A minibinder for a PTS EIIB type-2 domain-containing protein

The target is a PTS EIIB type-2 domain-containing protein from the Terrabacteria group.

Target sequence: MKRIIVACGSGVATSNVAAEKLRNLLREQGYHNVDVRAVDIKSLEAEAKVADLLVSITPYAIRDKELPIPSINGIPLLTGVGTADVIQQIKQILKL

Starting binder: SFIDYYRRRIRRNPNSVEGLIRIILDFQRDAEEILEDPPDLEEEALEVFDRAVEALFAARRRQ

The two are predicted to dock like this:
């Protein structure tokens, strides 16, 4: 099972919205074995140790952190514009 | 300032879904270029982002 964490520097509520959107989009395309979880920015480094991919809502808030997983821009999950690109990047990185 | 510019843009476009999406995208691009290592601006940048997102969600609820 692949694990995606979603983080926003401003708070968990925004991360929850993005995570729910991403979870639904993956399920619509038949990817049911992917765990999507919103995480608090304060927990980000610990959560990244057991995750496969970070979807970042505010990438400038995490760019000084060295994380053991790749990251992508998740703002399209909030705006609704460009969500297909986000899904394509996830599929390529996680080899779905 | 960069921060004050975006605060004003949000105030001027409180009900336009398309306008607020543009503000969010422009702010992210500018923030990535400007915030190389200014730790005293990071908190203000996060506040601006939150206000834009809240305004977007509120504008969507009113449609």

Every structure and every statement about binding here comes from computation, not experiment.

The first trial, L25F in the binder's second helix, is computed to be favorable. The leucine only grazes target I75, whereas the phenylalanine lies against I75, P76, T79 and V81. The broader ring probably covers a largely nonpolar patch that leucine hardly reaches. A backbone hydrogen bond between binder L35 and target R63 is lost, but F25 is carried forward.

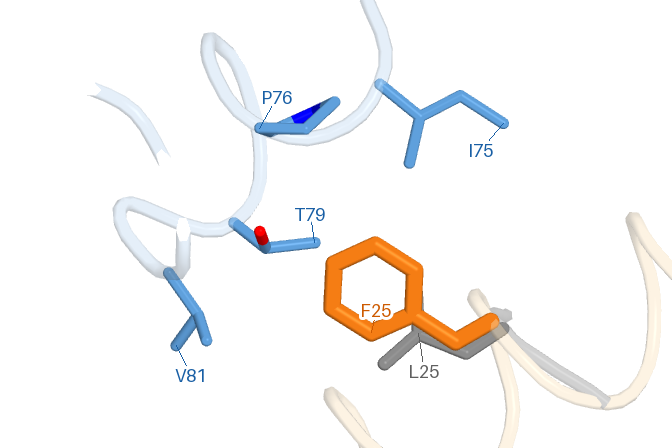
L25F beside target I75, P76, T79 and V81, with the old side chain gray, the new one orange and target residues blue. Here and below, any dashes link polar atoms that lie close in one sampled model; some don't hold up in repeat predictions, and the text doesn't count them.

The second trial pairs A45I with F49Y in the third helix and ranks far lower than the best design so far. Binder A45 rests on target Y60, and binder F49 nestles among target I57, T58, I75 and L78. The variant cannot be placed reliably on the target. Crowding by isoleucine or burial of the tyrosine hydroxyl could be responsible, and neither substitution is kept.

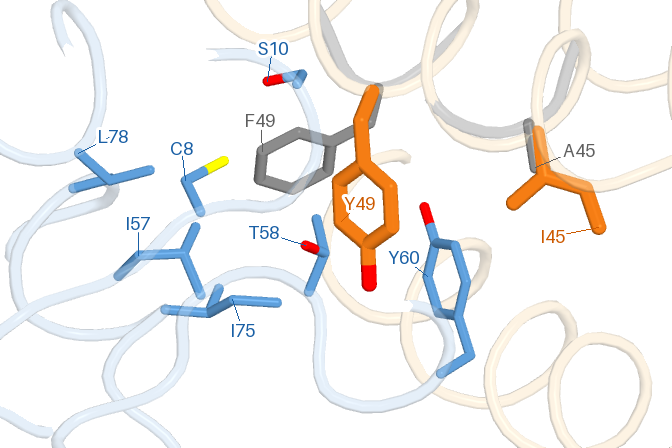
F49Y and A45I overlaid on the earlier pose, near target I57, T58, Y60, I75 and L78.

With L46T and R60V, also in the third helix, computed binding goes down sharply. Binder L46 covers target G9, S10, T58 and Y60, while binder R60 hydrogen-bonds to the backbone of target L78 and T79. Threonine offers less nonpolar surface, and a valine side chain cannot donate hydrogen bonds. No dependable complex emerges, and the pair is dropped with the two effects unresolved.

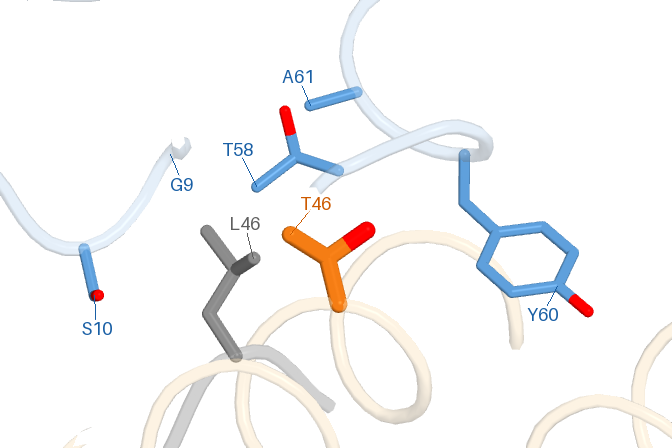
L46T beside target G9, S10, T58, Y60 and A61.

I21K, in the second helix, is predicted to be very harmful. The isoleucine meets target T79 and V81, and with lysine the binder's position becomes uncertain. A charge is probably ill suited to the methyl groups of these neighbors, and I21 stays.

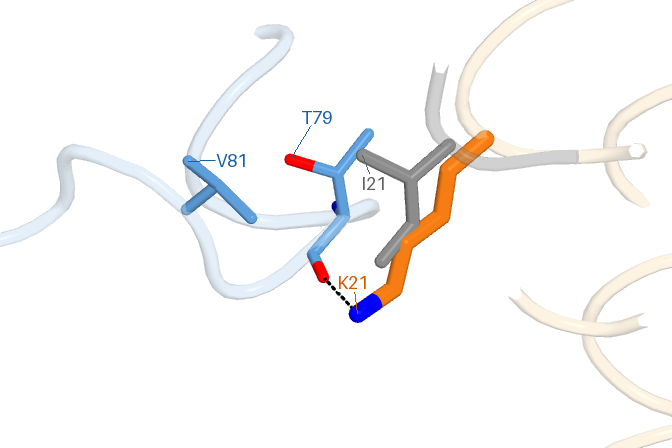
I21K beside target T79 and V81.

The fifth trial combines Q28K in the second helix with F49A and is computed to be strongly unfavorable. Binder Q28 lies against target P59 and I75, next to the hollow that holds binder F49. Alanine would leave that hollow mostly empty, and lysine would bring a charge near nonpolar residues. Either could explain why no trustworthy complex is modelled, and both are discarded.

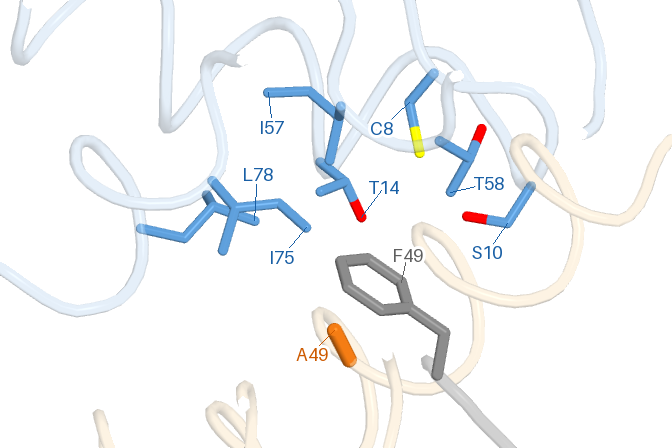
F49A overlaid on the earlier pose, near target I57, T58, I75 and L78.

With L35F, in the loop after the second helix, the design is predicted to bind much more weakly. The leucine leans on target Y60, while the variant has no well-defined placement. Although aromatic rings can stack, this spot may not accommodate a larger, stiffer side chain. L35 is retained.

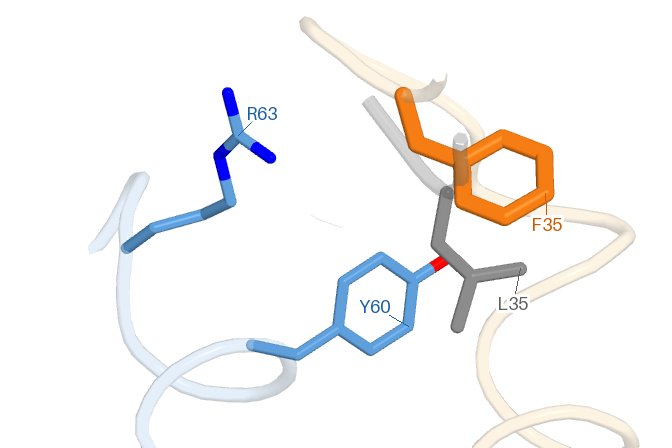
L35F beside target Y60 and R63.

The seventh trial makes D4R in the first helix and D50E in the third, and computed binding goes up. Binder position 4 has no lasting contact with the target in either form. Binder D50 hydrogen-bonds to target S10, which the longer E50 merely brushes, and the backbone hydrogen bond between binder L35 and target R63 returns. These contacts do not clearly explain the gain, and neither substitution can be credited alone. Both are carried forward.

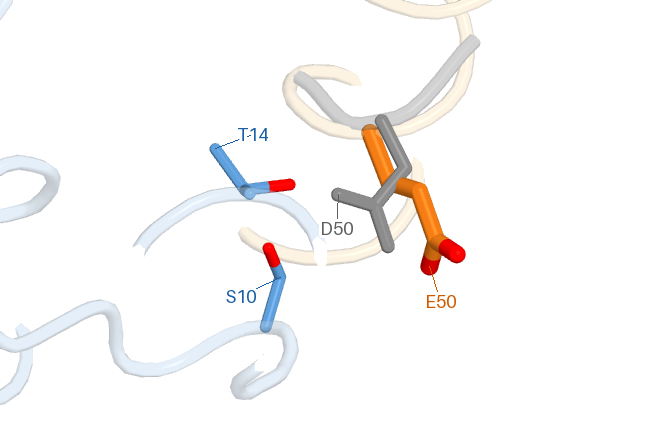
D50E beside target S10 and T14.

F57V, in the third helix, ranks far lower than the best design so far. Binder F57 reaches V17 on a target helix, and the valine variant yields no reliable arrangement. Valine is probably too short to span that distance, and it also favors helices less. F57 stays.

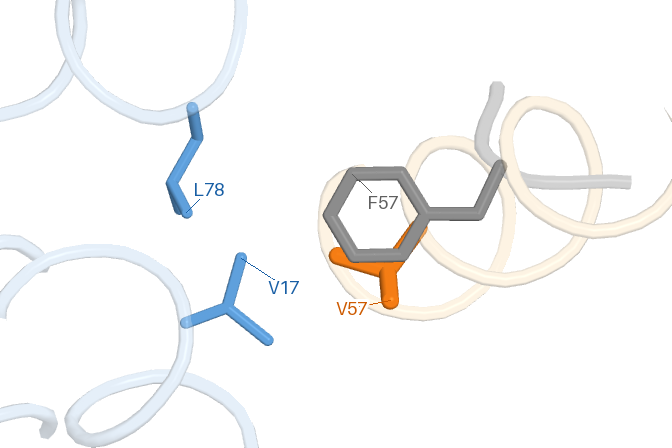
F57V beside target V17 and L78.

The ninth trial, F49R, is predicted to be highly damaging to binding. It replaces the ring held among target I57, T58, I75 and L78 with a charged group, and the modelled complex becomes uncertain. This single substitution suggests that the hollow needs a nonpolar occupant, in keeping with the earlier paired trials. F49 is retained.

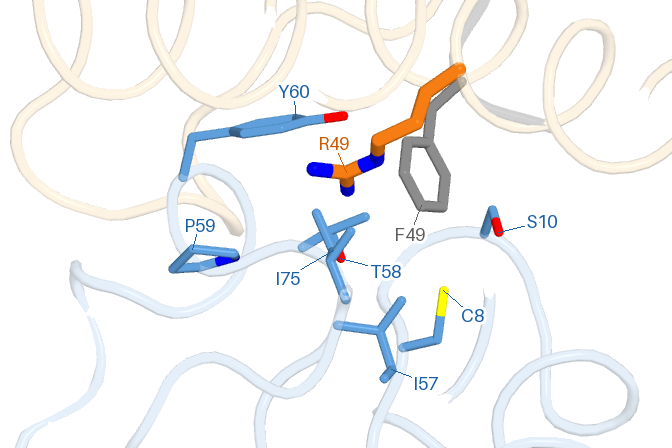
F49R overlaid on the earlier pose, near target I57, T58, P59, Y60 and I75.

Q28S, in the tenth trial, is predicted to be helpful. The glutamine presses against target P59 and I75, whereas serine only skims P59, Y60 and I75. Reduced contact does not itself explain the gain, but a small residue may avoid the cost of burying a polar amide against nonpolar groups. S28 joins the best design so far.

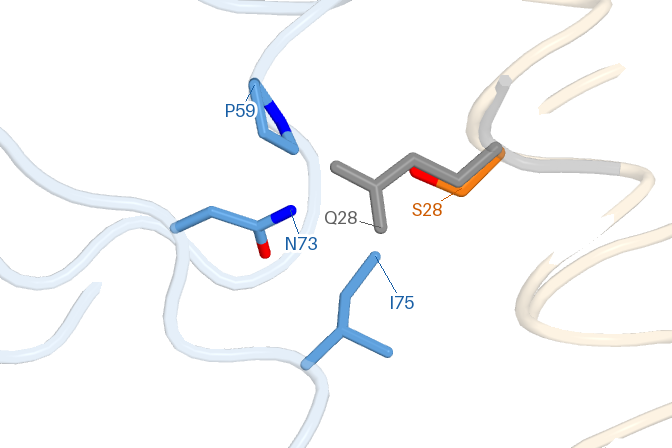
Q28S beside target P59, N73 and I75.

L46S is computed to be unfavorable. The leucine spans target G9, S10, T58, Y60 and A61, of which serine keeps only S10, and binder E42 also loses its contact with target A61. Leucine appears to bridge two stretches of the target chain in a way that a short side chain cannot. It remains in place.

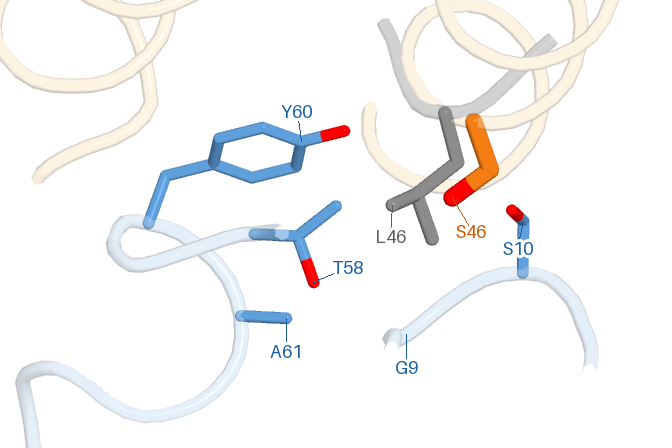
L46S beside target G9, S10, T58, Y60 and A61.

With I24T, in the second helix, computed binding falls steeply. The isoleucine sits against target T79, and the variant has no convincing fit. Threonine keeps the branched shape but is smaller and more polar, so hydrophobic bulk seems to matter, whether for the interface or for the binder's own fold. I24 stays.

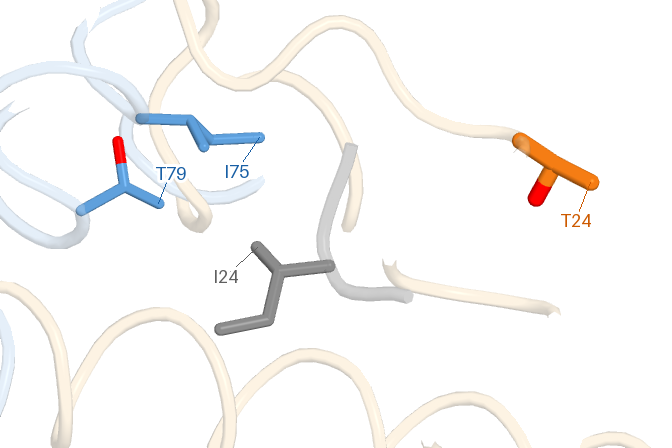
I24T overlaid on the earlier pose, near target I75 and T79.

The thirteenth trial, A31M in the second helix, ranks lower. Like alanine, methionine contacts target Y60, and it adds a backbone hydrogen bond to target R63. That arginine also gains a backbone hydrogen bond with binder I34 and a salt bridge with binder D37, while binder E32 meets target P59. However, binder L35 comes away from target Y60, and binder L46 from target S10. The longer side chain may shift the binder, trading snug packing for polar contacts that must compete with water. A31 is kept.

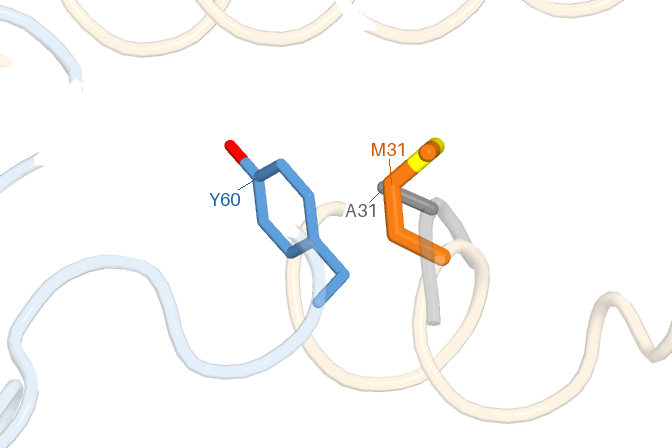
A31M beside target Y60.

With L46A, the design is predicted to bind far more weakly. Alanine keeps target S10 but gives up G9, T58, Y60 and A61. Binder E50 settles against target S10, and binder E42 parts from target A61. As with serine, lost reach is the likely cause, though the contacts do not show why alanine fares worse. L46 stays.

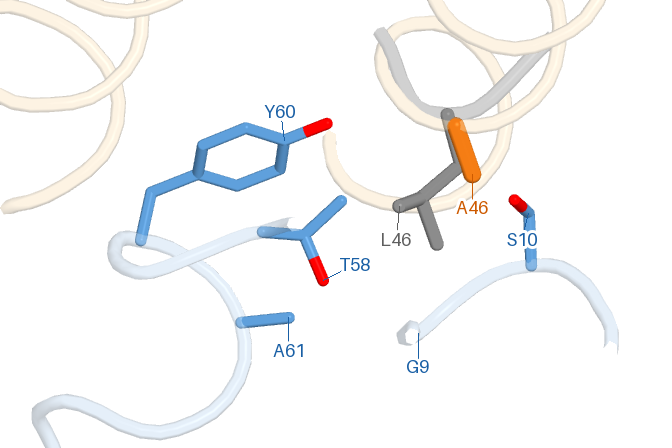
L46A beside target G9, S10, T58, Y60 and A61.

N13Y, in the loop after the first helix, is predicted to be harmful. Neither residue makes a persistent contact with the target, so the interface offers no explanation. Asparagine often suits turns, and an effect on the binder's own shape is possible. N13 is retained.

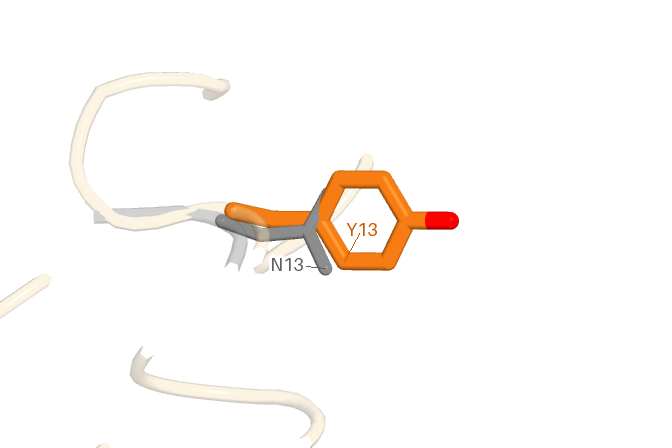
N13Y, with no target residue near enough to be drawn.

The sixteenth trial, L56V with F57L in the third helix, ranks much lower. Binder L56 lightly touches target L78 and T79, binder F57 rests on target V17, and the variant cannot be positioned with confidence. Loss of the ring would agree with the F57V result, but valine at position 56 could also weaken the helix. Neither substitution is kept.

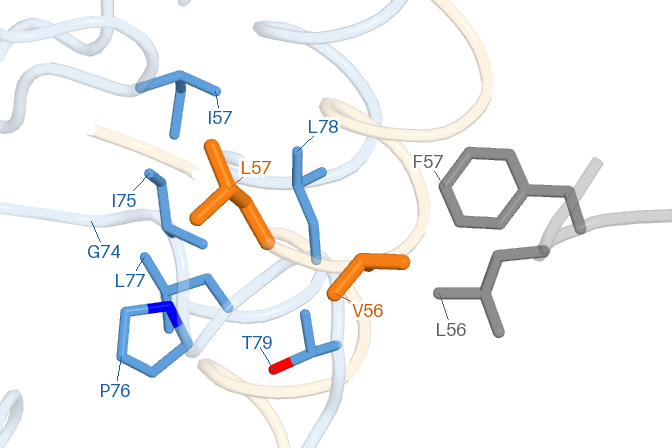
F57L and L56V overlaid on the earlier pose, near target I75, P76, L77, L78 and T79.

The best design overall carries D4R, L25F, Q28S and D50E. It ranks far higher than the starting binder, and its interface is predicted with confidence.

Final sequence: SFIRYYRRRIRRNPNSVEGLIRIIFDFSRDAEEILEDPPDLEEEALEVFERAVEALFAARRRQ

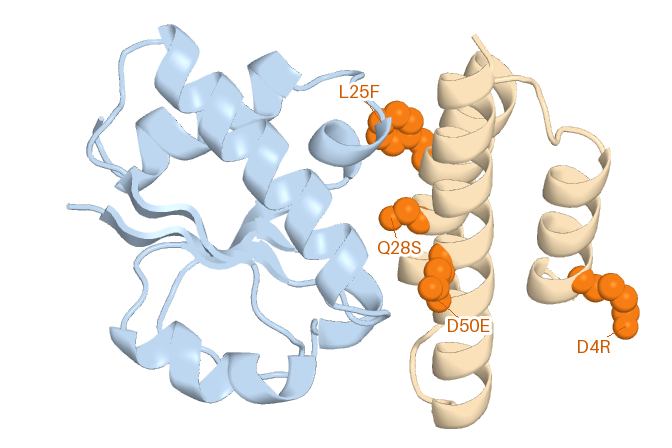
The whole final complex, with the target pale blue, the binder pale orange and side chains that differ from the start as orange spheres.

For this target, the predictions favor a largely hydrophobic face built from the binder's second and third helices. On the second helix, nonpolar I21 and I24 and aromatic F25 together cover target I75, P76, T79 and V81. On the third, F49 fills the hollow formed by target I57, T58, I75 and L78, binder L46 bridges from target S10 to Y60, and binder F57 reaches target V17. Around target Y60, the binder does better with alanine than methionine at 31, and with leucine than phenylalanine at 35. Serine is preferred to glutamine at binder position 28. Binder A45 and V53 add nonpolar contacts and binder R60 hydrogen-bonds to the target backbone, though none of these is tested alone, and binder R4 and E50 are supported only as a pair.

The predictions argue against putting a charge at binder position 21 or 49, shrinking the hydrophobic side chains at 24, 46 or 57, and adding bulk beside target Y60, even when that bulk brings new polar contacts.